The target is a STAS domain-containing protein from Ignavibacterium.

Target sequence: MLDFERRMAYGFVIEKVNLSRATIKEAQEFKVLLDEDILRGHTIIIVDLSECEFMDSTFIGVLVVTFKKLVKLGGSLKIVKPGLFANSILNYTGSIEVFEIFDTLNDALSSIKDKKPLREEILN

Starting nanobody, numbered sequentially along its chain: QLQLVESGGGLVQAGGSMRLSCAASGTFDILMMGWHRQAPGKQRELVAKIVFGRPYYDDSVKGRFTISRDNTKNTVYLQMNSLKVEDTAVYYCAATTFEAFVKRYWGQGTQVTVSS

Modelled complex:
């Protein structure tokens, strides 16, 4: 299983984090993946943390840097909430109030489906 | 360290209006500024916040409260109109910053009391 899995839905990129512990060890790789998504022209990125039980400040920092880049481009970062412990870390640090967080992937996708239909793209 | 300086608050009659202000003193990358409130016997809860110019409101205050931010002064304002007794609480300014990591700061709080 890859640490990070990229998928497409409705022309938007979804980066699923397949790590129960997302830390400094994986942060640089994830940053590179998110930066590549932005370079490919994606301005709305969904990060699915639903299987993540722990994050350190370095990994959260990657999310913040990516969020700032997307907002400057008129886009958004959407997060599917992590497990209870990781979510409590987001709450304790004040990160939960910065990000747009959804209970499920379907909720995150529903938040963007009402936008103008996107051109079909083939991304791998 | 970021310091939050609050002003405003006090006693107001139901149906009245009040304006809260909060200035951030210090130089940090401020991701969010906003207001929470804590009523007696209840948990502190979000009232309104601004993230990169986009305001968000708790449903209980939509249409009555307006949050705004002066980007040049790092100051956030909460205009509270049509106040209800249920709005009585200690209101806390909040800011979330990013330097090496994300950190939340709180003001000291200001009492808002709405009498019938």
């Amino acid at each position: 299983m890859l640490d990070f899995e990229r998928r497409m839905a409705y022309g938007f990129v979804i980066e699923k984090v397949n790590l129960s512990r997302a830390t400094i060890k994986e942060a640089q790789e994830f940053k590179v993946l998110l930066d590549e998504d932005i370079l490919r022209g994606h301005t709305i990125i969904i990060v699915d943390l639903s299987e993540c039980e722990f994050m350190d400040s370095t990994f959260i920092g990657v999310l913040v840097v990516t969020f700032k880049k997307l907002v400057k481009l008129g886009g958004s970062l959407k997060i599917v909430k992590p497990g209870l412990f990781a979510n409590s870390i987001l709450n304790y640090t004040g990160s939960i109030e910065v990000f747009e967080i959804f209970d499920t992937l379907n909720d995150a996708l529903s938040s963007i489906k009402d936008k103008k239909p996107l051109r079909e793209e083939i991304l791998n | 360290q970021l310091q939050l300086v609050e002003s405003g608050g006090g006693l107001v009659q139901a149906g009245g209006s009040m304006r809260l202000s909060c200035a951030a003193s210090g130089t940090f990358d401020i991701l969010m500024m906003g207001w929470h409130r804590q009523a007696p016997g209840k948990q502190r809860e979000l009232v309104a916040k601004i993230v990169f110019g986009r305001p968000y409101y708790d449903d209980s205050v939509k249409g009555r409260f307006t949050i705004s931010r002066d980007n040049t002064k790092n100051t956030v304002y909460l205009q509270m109109n049509s106040l209800k007794v249920e709005d009585t609480a200690v209101y806390y300014c909040a800011a979330t910053t990013f330097e090496a990591f994300v950190k939340r700061y709180w003001g000291q709080g200001t009492q808002v009391t709405v009498s019938s």

All structures and changes in binding described here come from a prediction model and its scoring of the interface, not from experiment.

The first step makes the replacement Arg104Tyr in the binder's CDR3, and predicted affinity falls sharply. Arg104 forms a salt bridge with target Glu97, hydrogen-bonds to the backbones of Asn91 and Thr93, and rests against Gly94. With tyrosine, the model finds no reliable binding arrangement. A neutral ring probably cannot stand in for the long, charged side chain, and arginine stays.

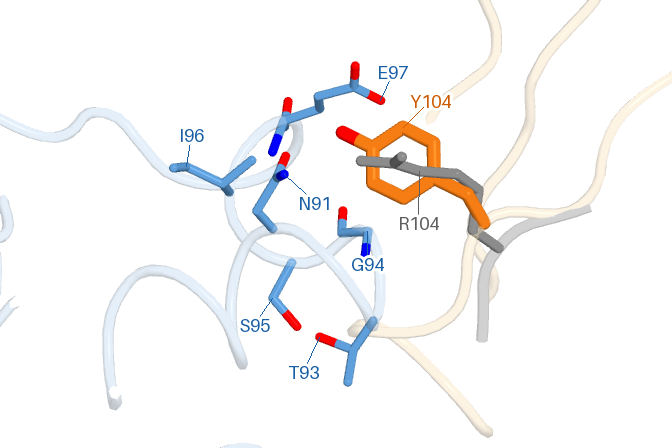
Arg104Tyr is laid onto the earlier pose near target Asn91 and Glu97, with the old side chain gray, the new one orange and target residues blue. Throughout, dashed lines are the polar contacts of just the one model drawn; the text goes by what most predictions agree on, which may be fewer bonds.

Combining Lys103Asp with Arg104Asn in CDR3 is strongly disfavored by the calculation. Lys103 only grazes target Thr93, whereas Arg104 supplies the salt bridge to target Glu97, and the variant cannot be placed with confidence. Losing that bridge is a plausible cause, although this step does not separate the two replacements.

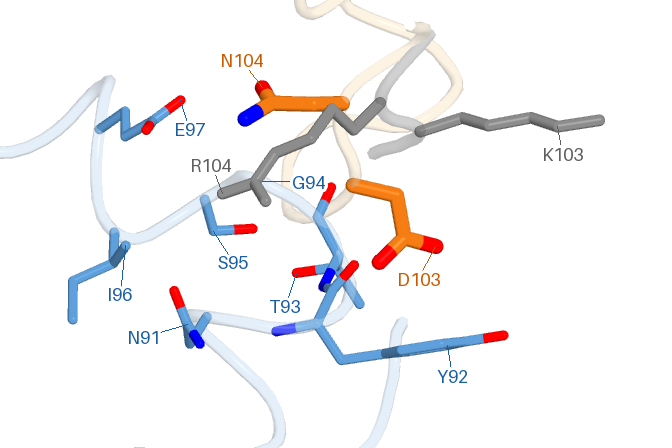
Lys103Asp and Arg104Asn are overlaid on the earlier pose beside target Asn91, Thr93 and Glu97.

With Val51Tyr in CDR2, predicted affinity decreases steeply. The compact valine sits against Phe67 on a target helix, while the tyrosine variant has no dependable pose. The likely reading is that this nonpolar spot lacks room for a large ring tipped with a hydroxyl.

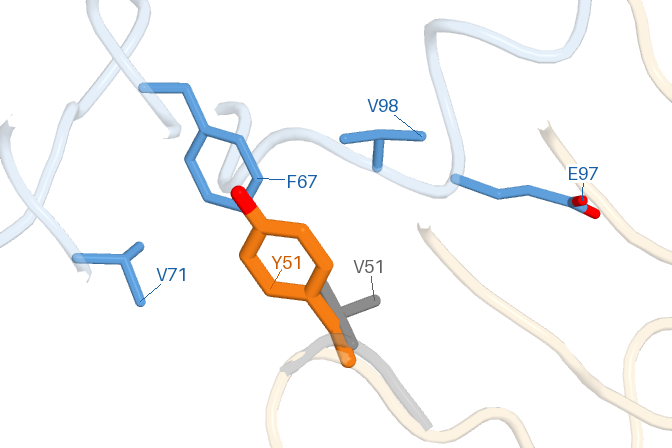
Val51Tyr is superimposed on the earlier pose near target Phe67, Val71 and Val98.

Thr96Val, in CDR3, raises predicted affinity and gives the best design so far. Threonine hydrogen-bonds to the backbone of target Gly94 and lies against both that residue and target Val98. Valine gives up the hydrogen bond but keeps the packing. Since the two side chains are nearly the same shape, the hydroxyl may cost more to strip of water than its bond repays.

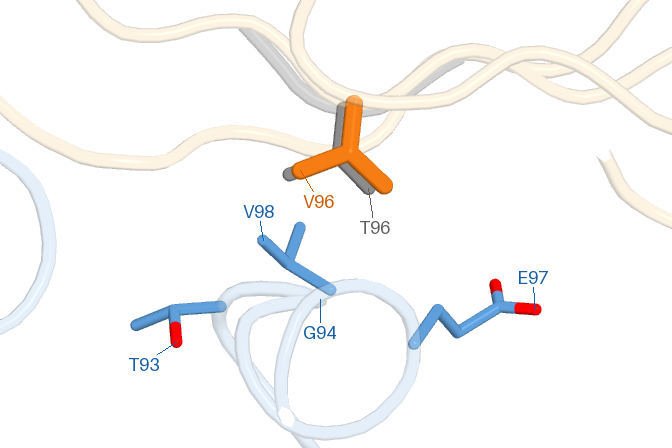
Thr96Val is shown with target Gly94, Glu97 and Val98.

On this new background, Phe98Ser in CDR3 leaves predicted affinity about level. The ring covers target Gly61 and Val64, whereas serine hydrogen-bonds to target Lys68. Binder Arg54 also comes near the like-charged target Lys115. The polar gain may roughly offset the lost packing and any repulsion. Phenylalanine is retained.

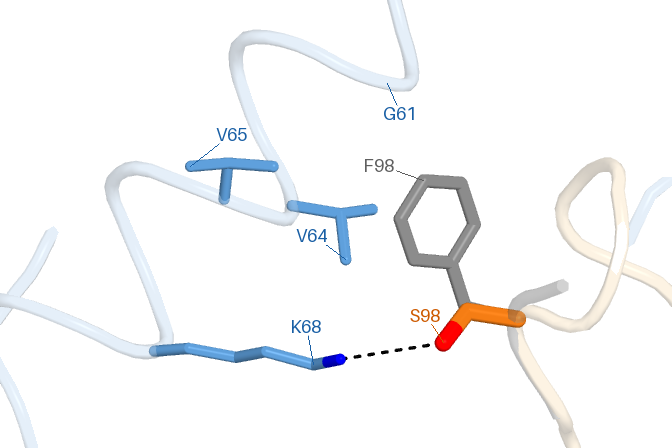
Phe98Ser appears beside target Gly61, Val64, Val65 and Lys68.

The CDR1 replacement Met32Val is inferior by the score. Methionine lies along target Glu97, and valine touches both Glu97 and Val98 of the target. Its binder neighbors also change partners: Lys49 gains a salt bridge to Glu97, Val96 shifts its packing from Val98 to Glu97, and framework His36 loses its hydrogen bond to Glu97. The flexible methionine may support a better arrangement around this glutamate, though the mixed contact changes do not settle the cause.

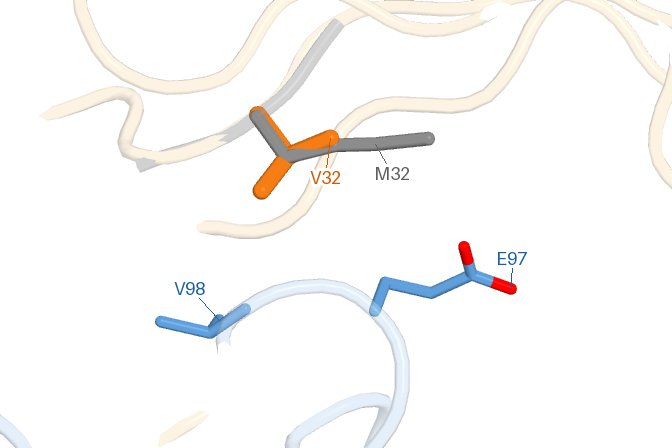
Met32Val is shown next to target Glu97 and Val98.

Predicted affinity drops a long way with Leu31Glu, also in CDR1. Leucine nestles among target Val64, Lys68 and Val98. Glutamate trades that packing for a salt bridge to Lys68, while binder Asp29 loses its own bridge to the same lysine. The design thus seems to surrender a hydrophobic contact merely to move an existing ion pair.

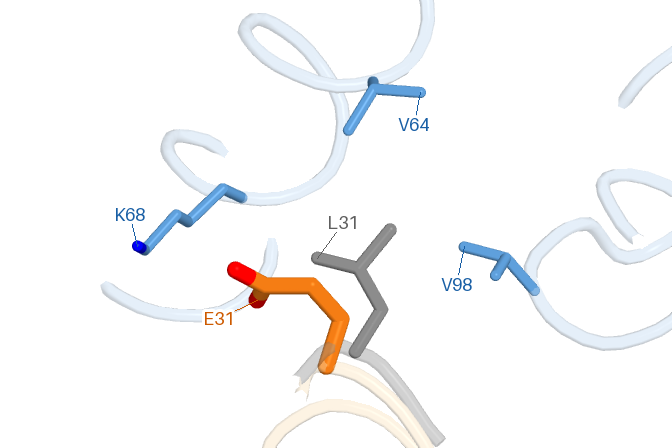
Leu31Glu is drawn among target Val64, Lys68 and Val98.

The next step pairs Asp29Gly in CDR1 with Phe52Ile in CDR2, and predicted affinity increases. Both are carried forward. Glycine gives up the salt bridge to target Lys68 and makes no lasting contact of its own. Isoleucine meets the same target residues as phenylalanine, namely Phe67, Lys68 and Val71, and binder Val96 adds packing against target Glu97. An aliphatic side chain may fit this helix better, or glycine may let CDR1 relax, so neither can be credited alone. The Asp29 bridge is evidently dispensable in this combination.

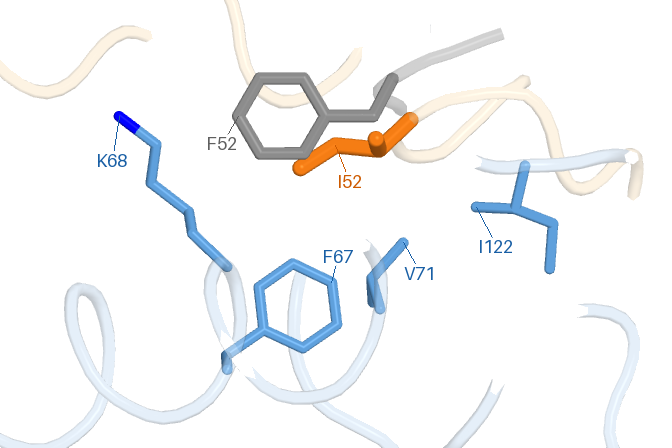
Phe52Ile is shown with target Phe67, Lys68, Val71 and Ile122.

Against that design, Arg104Thr in CDR3 is far inferior by the score. Arginine ties together target Asn91, Thr93, Gly94 and Glu97, and with threonine no convincing complex emerges. A short polar side chain presumably lacks both the reach and the charge for this role.

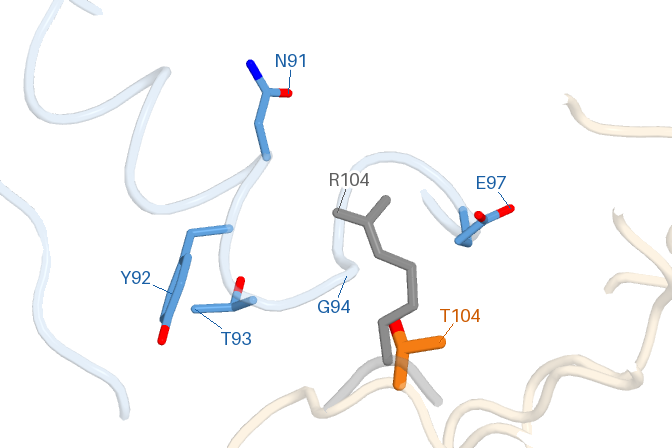
Arg104Thr appears near target Asn91, Thr93, Gly94 and Glu97.

Making Val96Thr and Arg104Gln together in CDR3 lowers predicted affinity greatly. Both original residues contact target Gly94 and Glu97, and the variant's placement is uncertain. Glutamine can donate hydrogen bonds but cannot form a salt bridge, while threonine has already ranked below valine at binder position 96. Both may contribute, in unknown shares.

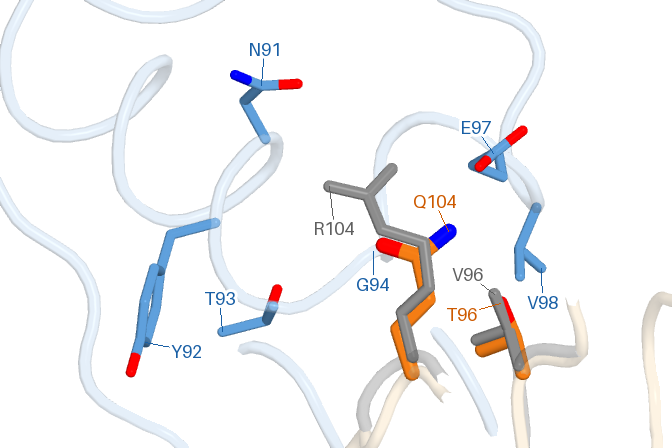
Val96Thr and Arg104Gln are laid onto the earlier pose by target Asn91, Gly94, Glu97 and Val98.

Another CDR3 pair, Val102Thr with Lys103Gly, is heavily disfavored by the calculation. Val102 fits against target Thr93 and Ser95, and Lys103 just brushes Thr93. After the change, the model cannot settle on a pose. Threonine puts a hydroxyl where a methyl group sat, and glycine may loosen the loop, so either could be responsible.

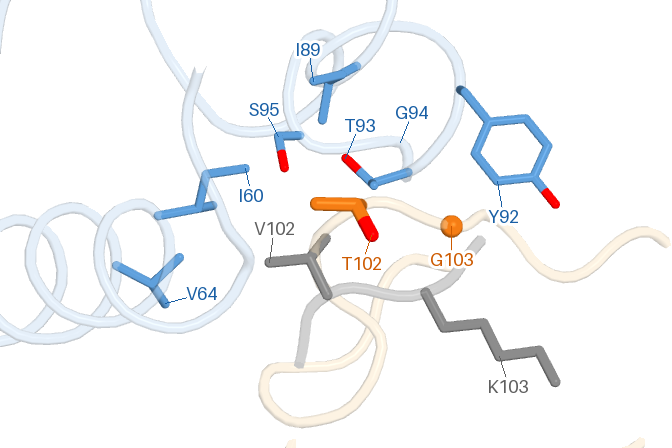
Val102Thr and Lys103Gly are overlaid on the earlier pose near target Ile60, Val64, Thr93 and Ser95.

With Val102Ser alone, predicted affinity again falls steeply. Valine's fit against target Thr93 and Ser95 gives way to a complex too uncertain to interpret. Those target residues are polar, but they also present carbon surface, which the smaller, more hydrophilic serine probably covers poorly.

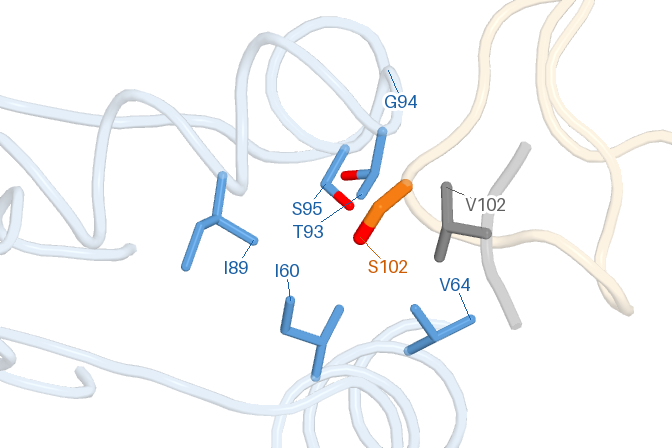
Val102Ser is superimposed on the earlier pose among target Ile60, Val64, Thr93 and Ser95.

Val102Leu, at the same position, is much inferior by the score. Leucine keeps the contacts with target Thr93 and Ser95 and reaches target Val64 and Phe99, while binder Phe101 settles against target Ser57. However, binder Leu31 loses touch with Val64, and the main-chain hydrogen bond between binder Arg104 and Thr93 disappears. The extra bulk appears to displace more valuable interactions than it adds, and valine stays.

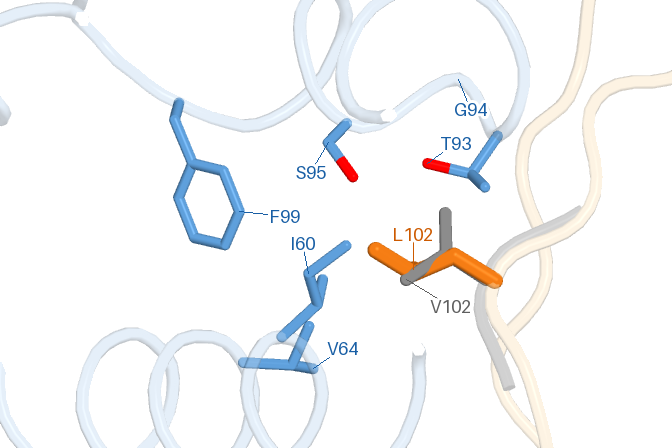
Val102Leu is shown with target Val64, Thr93, Ser95 and Phe99.

Ile52Leu in CDR2 is favored by the calculation and joins the best design so far. Both isomers lie against target Phe67, Lys68 and Val71, but with leucine, binder Arg54 also leans on Val71. Moving the branch point away from the backbone may let the loop sit more snugly on the helix.

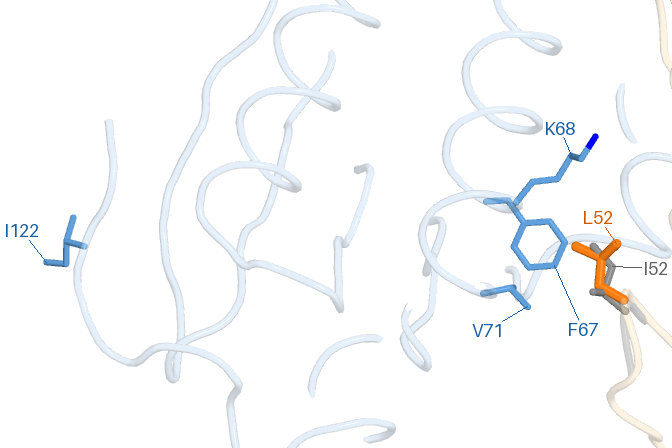
Ile52Leu is drawn beside target Phe67, Lys68, Val71 and Ile122.

After Lys103Glu in CDR3, predicted affinity is essentially unchanged, and lysine is kept. Either side chain makes only glancing contact with target Thr93. Tolerance of a charge reversal here suggests that the earlier paired losses owed more to binder positions 104 and 102 than to 103.

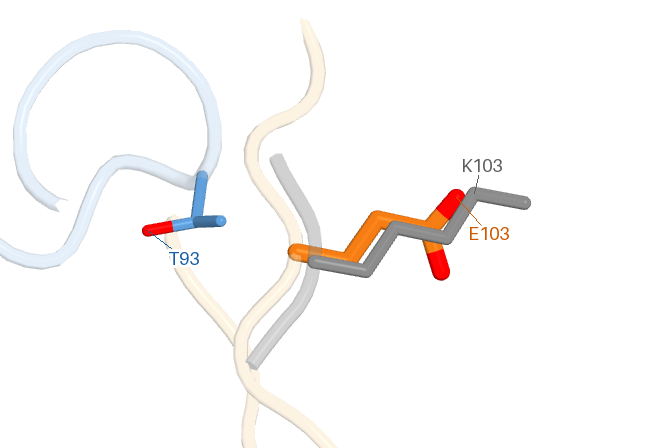
Lys103Glu appears next to target Thr93.

Val96Glu and Phe101Asn, both in CDR3, bring a large decrease in predicted affinity. Binder Val96 lies against target Gly94, Glu97 and Val98, whereas Phe101 scarcely reaches target Ser57. The variant yields no trustworthy pose. A carboxylate buried beside Glu97 is the more obvious liability, but an effect of losing the ring cannot be excluded.

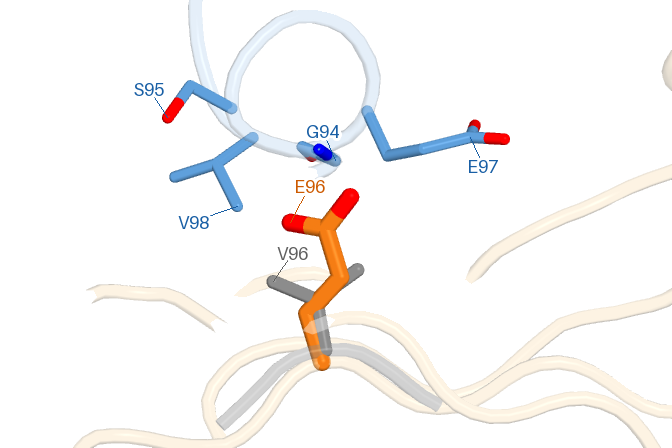
Val96Glu is laid onto the earlier pose near target Gly94, Glu97 and Val98.

The CDR1 replacement Leu31Asp is strongly disfavored by the calculation. Leucine's packing against target Val64, Lys68 and Val98 gives way to an ill-defined complex. As with glutamate, the nearby lysine does not seem to compensate for placing an acid against two valines.

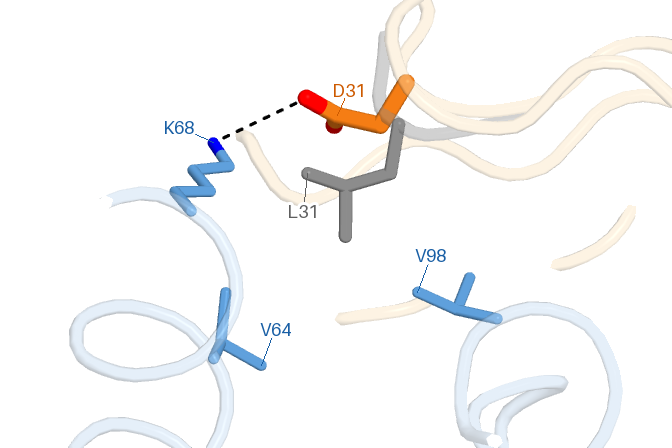
Leu31Asp is shown among target Val64, Lys68 and Val98.

The best design overall comes from the Ile52Leu step. It differs from the start by Asp29Gly, Phe52Leu and Thr96Val, its predicted affinity is much higher, and its interface is modelled with confidence.

Final sequence: QLQLVESGGGLVQAGGSMRLSCAASGTFGILMMGWHRQAPGKQRELVAKIVLGRPYYDDSVKGRFTISRDNTKNTVYLQMNSLKVEDTAVYYCAAVTFEAFVKRYWGQGTQVTVSS

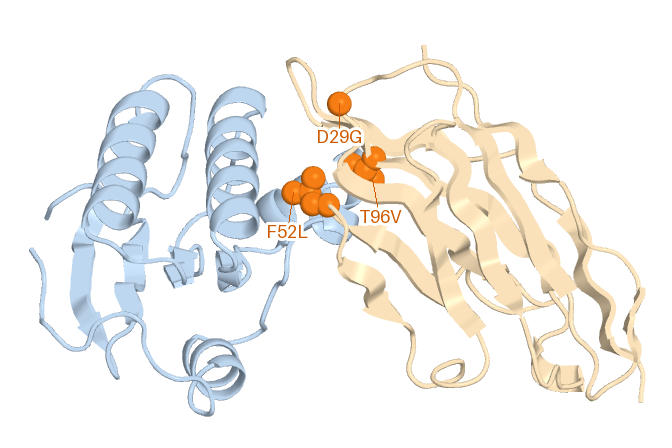
The whole final complex is shown with the target pale blue, the binder pale orange and the side chains that differ from the start as orange spheres.

The predictions favor a binder that surrounds target Glu97 with polar partners and covers the neighboring surface with closely sized nonpolar side chains. Binder Arg104 appears central, pairing with Glu97 and bonding to the target backbone at Asn91 and Thr93, and every variant without it ranks far lower. Binder His36 and Lys49 add hydrogen bonds to Glu97, and methionine is preferred to valine beside it at position 32.

The nonpolar side of the binder fares best with Leu31 against target Val64, Lys68 and Val98, with Val51 and Leu52 on the helix bearing target Phe67, with Val96 over target Gly94 and Val98, and with Val102 against target Thr93 and Ser95. There is more latitude at binder positions 98 and 103, and the best design does without a salt bridge from position 29. The calculations argue against acids at 31 and probably 96, a bulky ring at 51, and either a larger or a more polar residue at 102. On these nonpolar patches, they favor a close fit over an added polar bond or a longer reach.